# Side-chain swaps in a minibinder against FlbD

The binder covers a patch of strands and loops on the bacterial flagellar protein FlbD. Leucine and isoleucine side chains give this surface a hydrophobic component, and among them lie polar threonines, a glutamine, arginines and an aspartate.

Target sequence: MITVTRLTGQPFAINPDLIERIECTPDTILVLMDGTRYLVAETMPDVVAMVQEYRAGVISRALQPAEQPPAARPELRPVVPLPTRPQGE

Starting binder, a helical design of 80 residues: PSRRERIREWKRRAEEYVEEYLRDPSLGEELADALIQEAVNVGIPSSRVPRAAVEAFGPSLSPRERRRKIRRFRRELRRQ

Structure prediction before any mutation:
């Protein structure tokens, strides 16, 4: 699900898998597979980015490998080079 | 029904929404949302109507401002 906003400011969630296309005239209109249309306050690039992030998250969790070092595998150690004893109690 | 008939019917319902708003201004957001959704469903391409509805059905409008915004909204309806 992704969350989008009506022109009044009211948020609502939609299933992005049902979006057939996005029109911009100049407001952003989501056209669903069944022909239903929603006018939303977000820009077309914002909605596209939301859908991409949604699908990337689903795929990443389904395919979560043990660990794939990022392309930027710096020589630095993990964020916590600190000793095992945290500060304070 | 033809597209022209659907637009005419939508305009009639839009006037009913104005009257309901005047009876209970606390419903402004809900009425604006419904009216905008119906405009999108009918295929009205102008963004002027949805934005005029948001302004006309706004909360915290003075009586003078409300009257002015509704008059503008009705003008946009007639252009459809």
């Amino acid at each position: 699900m992704i969350t989008v906003t009506r022109l009044t400011g009211q948020p609502f969630a939609i299933n992005p898998d049902l979006i057939e296309r996005i029109e911009c005239t100049p407001d952003t209109i989501l056209v669903l597979m069944d022909g239903t249309r929603y006018l939303v306050a977000e820009t077309m690039p914002d909605v596209v980015a939301m859908v991409q992030e949604y699908r990337a998250g689903v795929i990443s969790r389904a395919l979560q490998p043990a660990e794939q070092p990022p392309a930027a595998r710096p020589e630095l150690r993990p964020v916590v080079p600190l000793p095992t004893r945290p500060q304070g109690e | 029904p033809s597209r022209r008939e659907r637009i005419r019917e939508w305009k009639r319902r839009a006037e009913e929404y104005v009257e309901e708003y005047l009876r209970d201004p606390s419903l402004g957001e809900e009425l604006a949302d419904a009216l905008i959704q119906e405009a999108v469903n009918v295929g009205i391409p102008s963004s002027r109507v949805p934005r005029a509805a948001v302004e006309a059905f706004g909360p915290s409008l003075s009586p003078r401002e409300r009257r002015r915004k509704i008059r503008r909204f009705r003008r946009e309806l007639r252009r459809q």

All structures and binding outcomes described here come from computation, not from experiment.

At the start, the binder's second helix meets target Arg6, Thr8 and the strand from Arg37 to Leu39. Its third helix meets target Leu7, Thr8, Asp27 and Leu39. Each step applies one or more swaps to the parent sequence, meaning the best binder so far, and is judged against that parent.

Step 1. With P50F, predicted binding is essentially unchanged. Binder Pro50, in the third helix, rests against target Leu39, and the larger phenylalanine does the same. Binder Ile36 gains contact with target Leu7, but this brings no clear benefit, and the swap is not kept.

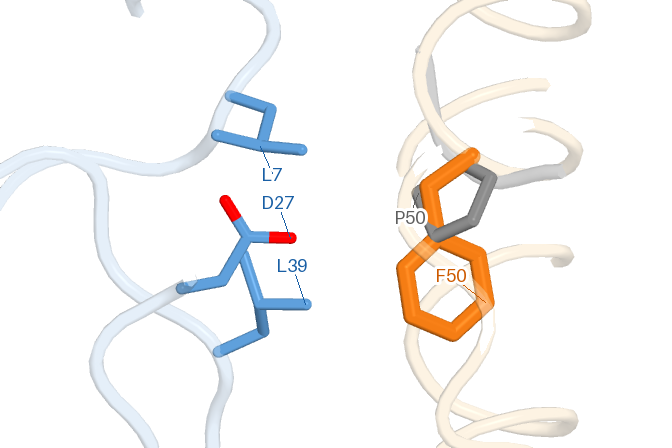
P50F beside target Leu7, Asp27 and Leu39, with the old side chain in gray, the new one in orange and target residues in blue. The close-ups each come from a single predicted structure, whose polar contacts are dashed; some don't hold up in repeat predictions, and the text doesn't count them.

Step 2. I70L leaves computed binding about where it was. Neither isoleucine nor leucine at this fourth-helix position makes lasting contact with FlbD, which may be why exchanging them matters little. The starting design remains the parent.

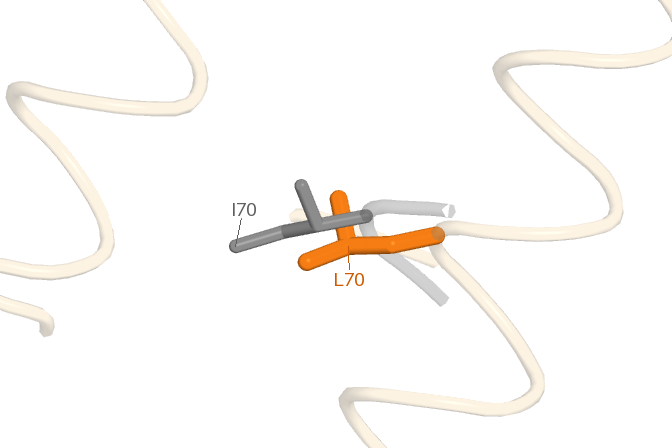
I70L, with no target residue near enough to draw.

Step 3. I7V, P45Y and G58K together improve predicted binding. Binder positions 7 and 58 have no steady target contact before or after. In a binder loop, Pro45 only grazes target Thr25, whereas Tyr45 lies against target Ile29. Binder Ser46 also picks up Thr25, while binder Glu29 loses target Thr8. An aromatic ring covering hydrophobic Ile29 is a plausible source of the gain, though no swap is tested alone. All three are carried forward.

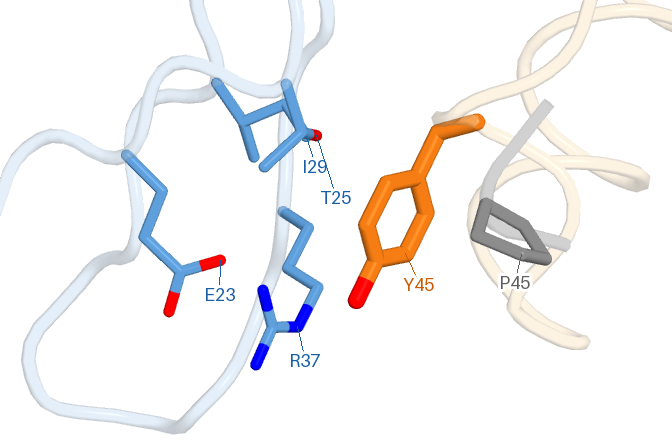
P45Y with target Glu23, Thr25, Ile29 and Arg37.

Step 4. P50F is tried on the new parent, and computed binding goes up. Where proline touches only target Leu39, the ring now reaches Leu7 as well. Binder Ile36 also meets Leu7, binder Glu29 regains target Thr8, and binder Tyr45 forms a hydrogen bond to target Arg37, although binder Ser46 leaves target Thr25. The contrast with step 1 suggests that the value of this ring depends on the surrounding sequence. Phe50 joins the parent.

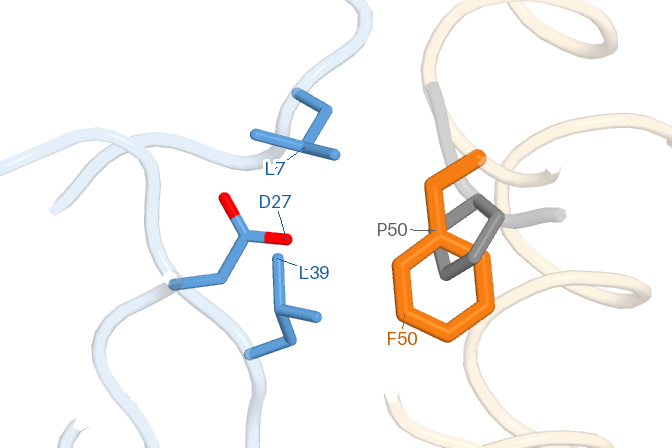
P50F with target Leu7, Asp27 and Leu39.

Step 5. The variant carrying Q37E, F50I and R51M is expected to be a much weaker binder. It yields no reliable model of the complex, so only the parent's contacts offer clues. Binder Gln37 hydrogen bonds to the backbone of target Arg37, and glutamate lacks its amide donor. Methionine cannot reproduce the salt bridge from binder Arg51 to target Asp27, and isoleucine has less reach than Phe50. Any of these could contribute, and none is kept.

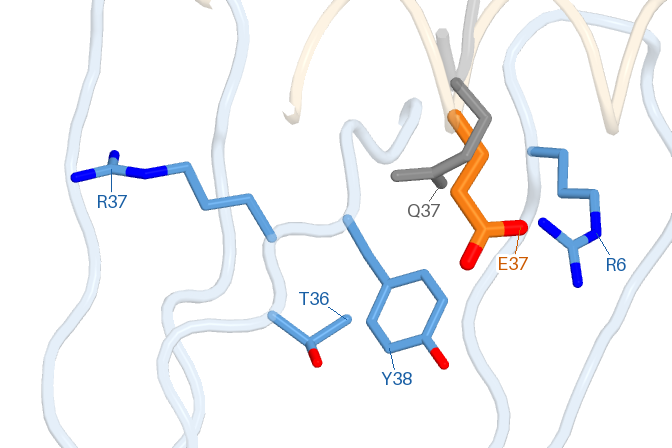
Q37E with target Arg6, Thr36, Arg37 and Tyr38.

Step 6. Combining N41M, F50Y and R51P sharply reduces predicted binding. Again, the binder cannot be placed with confidence. Its Asn41 has only a glancing contact with target Arg37 to lose, but Pro51 removes the charge that pairs with target Asp27 and may distort the third helix. Tyr50 adds a hydroxyl near the target's leucines. The parent stays as it is.

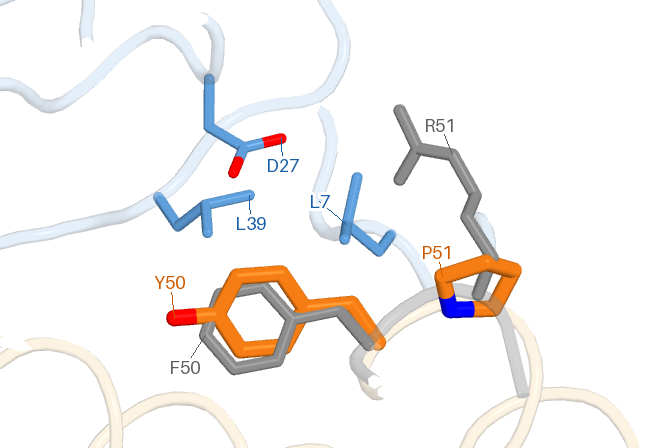
F50Y and R51P with target Leu7, Asp27 and Leu39.

Step 7. F50I alone has a strongly negative predicted effect. Isoleucine keeps the contact with target Leu39 but not Leu7. Binder Ile36 loses Leu7 too, and binder Glu29 loses target Thr8, while binder Tyr45 settles against target Arg37. Hydrophobicity by itself seems insufficient at position 50, where a short, branched side chain probably fills the space less well than a flat ring. Phe50 stays.

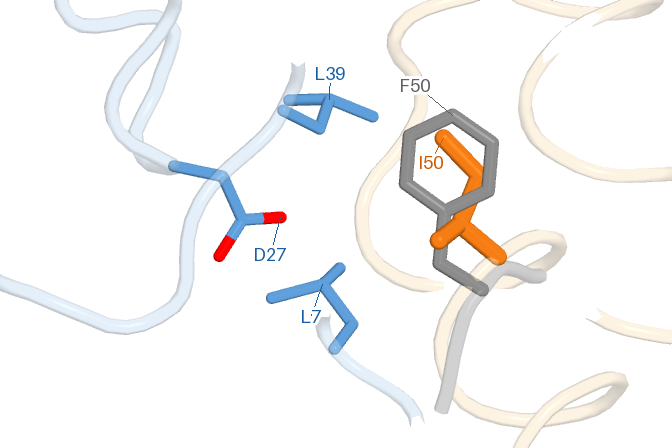
F50I with target Leu7, Asp27 and Leu39.

Step 8. Computed binding goes down with E29I, D33G and F50G. Binder Glu29 touches target Thr8 and hydrogen bonds to Gln10, whereas Ile29 merely leans on Gln10. Gly33 gives up the aspartate's contact with target Arg6 and its hydrogen bond to Thr8, and Gly50 only brushes target Leu7. Binder Tyr45 shifts from target Ile29 and Arg37 to Asp27 and Leu39. That shift may partly compensate, since the drop is smaller than with F50I alone. The swaps are discarded.

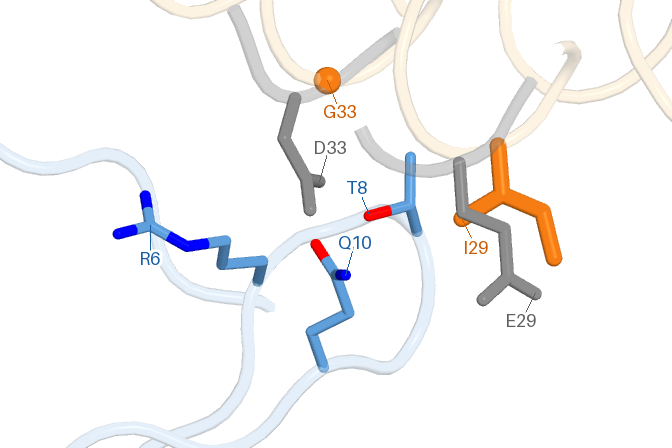
D33G and E29I with target Arg6, Thr8 and Gln10.

Step 9. Pairing F50I with V54Y greatly reduces predicted binding, and no dependable bound structure emerges. In the parent, binder Val54 sits against target Leu7 and Thr8, where tyrosine might be too bulky. However, F50I is already costly on its own, so the part played by Tyr54 is unknown. Neither is adopted.

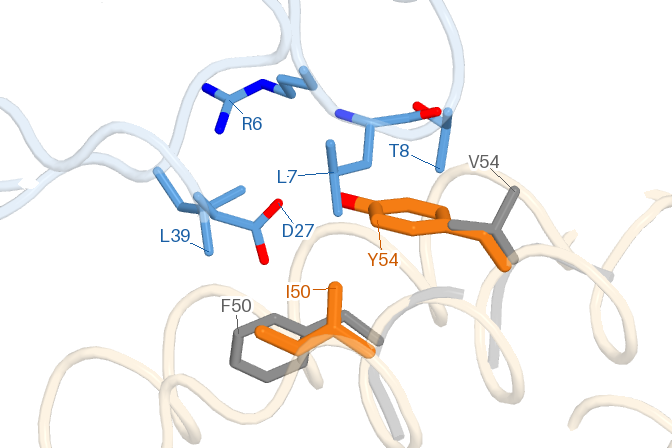
V54Y and F50I, laid onto the parent's pose, with target Arg6, Leu7, Thr8, Asp27 and Leu39.

Step 10. V42A is expected to give a stronger binder. Neither valine nor alanine at this second-helix position touches FlbD consistently, so the contacts do not explain the gain. Alanine's greater preference for helices is one possible reason. Ala42 enters the parent sequence.

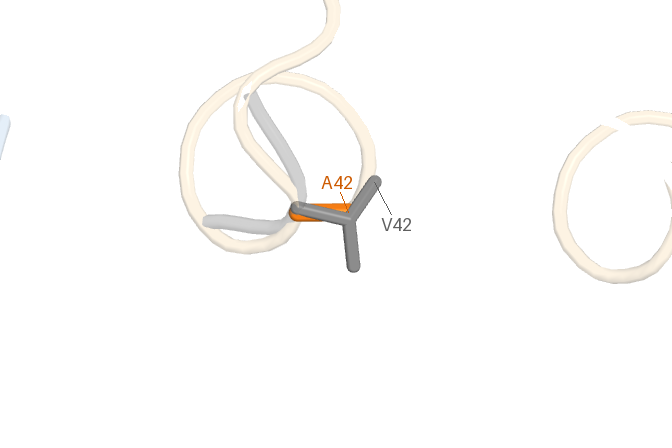
V42A, with no target residue close enough to show.

Step 11. After E30P and S60K, predicted binding is about the same. Binder position 30, in the second helix, and position 60, in a loop, have no steady contact with the target in either version. Proline often disturbs a helix, but no net cost appears here. The parent is retained.

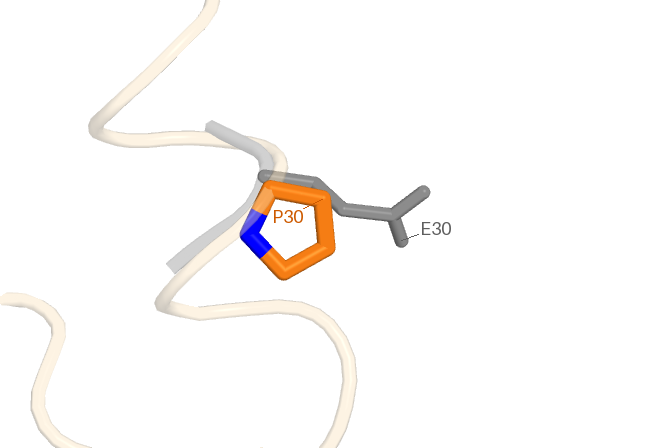
E30P, with no target residue within drawing range.

Step 12. L22M, E29N and V54L send computed binding down steeply. Binder position 22 remains off the interface. The shorter Asn29 loses the hydrogen bond to target Gln10 and scarcely reaches Thr8. Leu54 keeps valine's contacts with target Leu7 and Thr8, but binder Ile36 loses Leu7, perhaps because the larger side chain shifts the fit. The causes cannot be separated, and all three swaps are dropped.

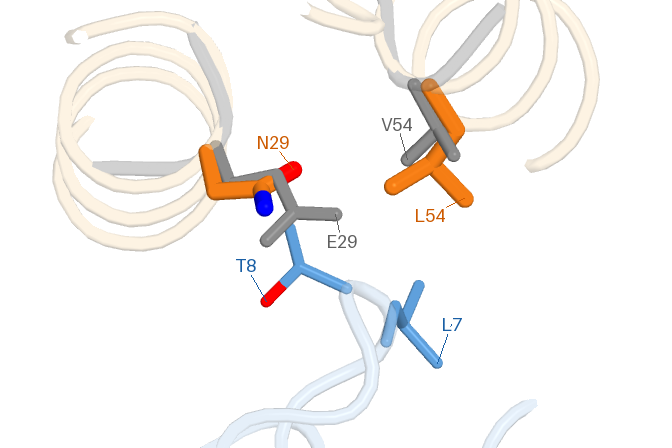
V54L and E29N with target Leu7 and Thr8, the old binder laid onto the new pose.

Step 13. The predicted effect of D33S with Y45F is strongly negative. Binder Ser33 hydrogen bonds to target Thr8 and Gln10, but the aspartate's contact with Arg6 disappears, as does the bond from binder Glu29 to Gln10. Phe45 still covers target Ile29, yet it loses Thr25 and has no hydroxyl to bond with Arg37. Each swap takes a polar partner away from a target arginine, which may explain the loss. The parent keeps Asp33 and Tyr45.

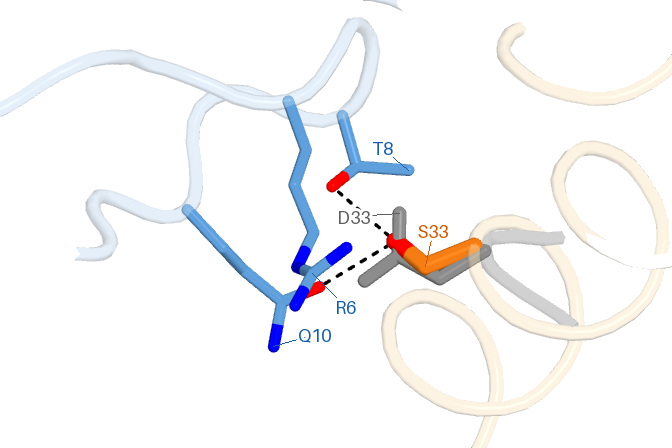
D33S with target Arg6, Thr8 and Gln10.

Step 14. D33L plus F50W is expected to make a far weaker binder, and its placement on FlbD is uncertain. Leucine can neither hydrogen bond to target Thr8 through its side chain nor offer a negative charge near Arg6. Tryptophan may be too large for the site of binder Phe50, which in the current parent rests on target Leu39 alone. Both swaps are set aside.

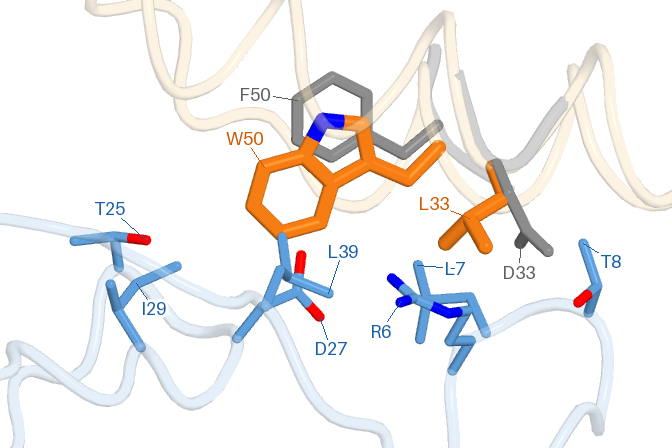
D33L and F50W, laid onto the parent's pose, with target residues including Arg6, Leu7, Thr8 and Leu39.

Step 15. With E29D, F50Y and R51P, predicted binding is much reduced. Binder Asp29 still touches target Thr8 but no longer bonds to Gln10, while Tyr50 contacts both target Leu7 and Leu39. Pro51 loses the salt bridge to target Asp27, binder Ser47 loses its hydrogen bond to the same residue, and binder Tyr45 leaves target Thr25. Since the ring at position 50 stays engaged, the lost polar contacts or a strained helix seem the likelier causes. The parent is unchanged.

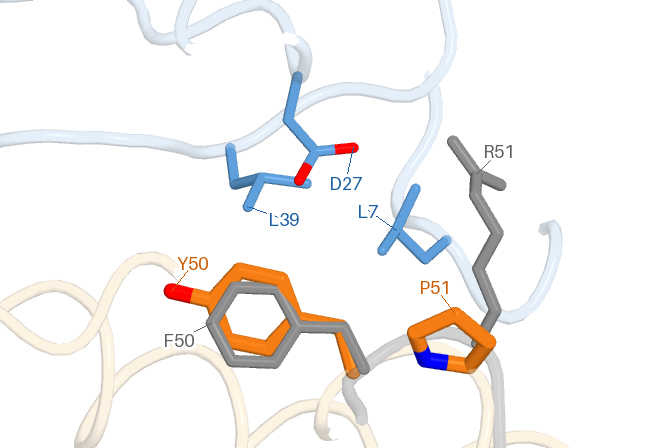
F50Y and R51P beside target Leu7, Asp27 and Leu39.

Step 16. Computed binding goes up with G43Y and S60K. Binder Gly43, in a loop, has no steady target contact, whereas Tyr43 lies against target Arg37. Aromatic rings generally suit arginine's flat, charged end. Lys60 stays off the interface and brings no evident gain alongside E30P in step 11, so Tyr43 is the likelier contributor, though it is not tested alone. Both swaps are kept.

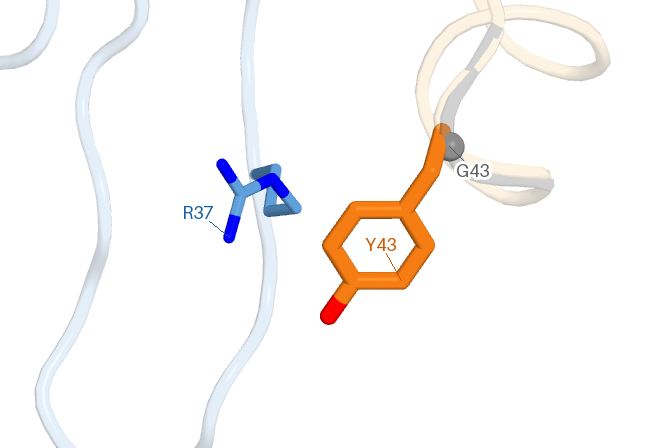
G43Y with target Arg37.

Step 17. V40N has a large negative predicted effect. Binder Val40, in the second helix, nestles against target Arg37 and Leu39. Asparagine retains only Leu39, and binder Tyr45 loses target Thr25. A polar amide is probably a poor match for the leucine and the nonpolar stem of the arginine. Val40 stays.

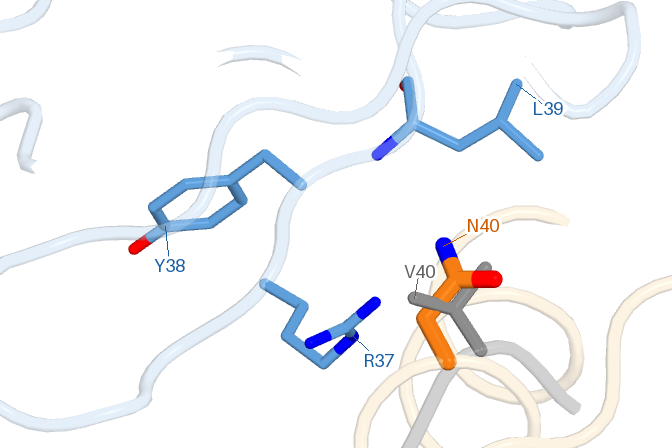
V40N with target Arg37, Tyr38 and Leu39.

The best design is the one from step 16, carrying I7V, V42A, G43Y, P45Y, P50F, G58K and S60K. It is expected to be a much stronger binder than the starting design, and its interface is modelled with confidence.

Final sequence: PSRRERVREWKRRAEEYVEEYLRDPSLGEELADALIQEAVNAYIYSSRVFRAAVEAFKPKLSPRERRRKIRRFRRELRRQ

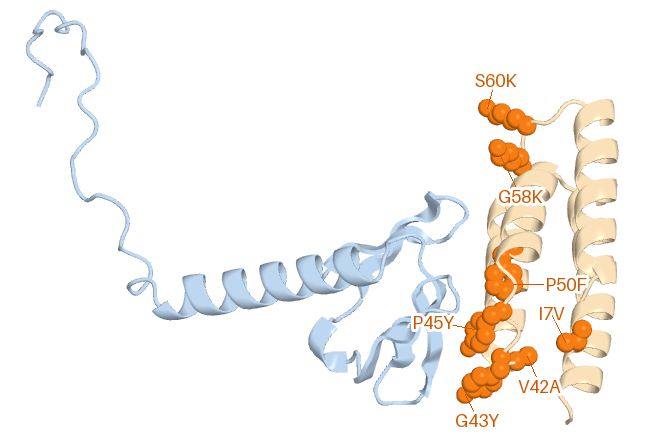
The final complex, with the target in pale blue, the binder in pale orange and side chains that differ from the start as orange spheres.

Against this surface of FlbD, the predictions favor well-fitted hydrophobic side chains over target Leu7 and Leu39, supplied by binder Ile36, Val40, Phe50 and Val54. Single swaps give the clearest evidence: phenylalanine is preferred to isoleucine at 50, valine to asparagine at 40 and, away from the interface, alanine to valine at 42. The favored designs also place loop tyrosines at 43 and 45 against target Arg37, with Tyr45 covering Ile29 too.

Around this center, the predictions favor keeping polar partners: binder Glu29 and Asp33 near target Arg6, Thr8 and Gln10, binder Gln37 bonded to the backbone of target Arg37, and binder Arg51 paired with target Asp27. They argue against removing these groups, putting proline at 51 or enlarging Val54, although that evidence comes only from combined swaps.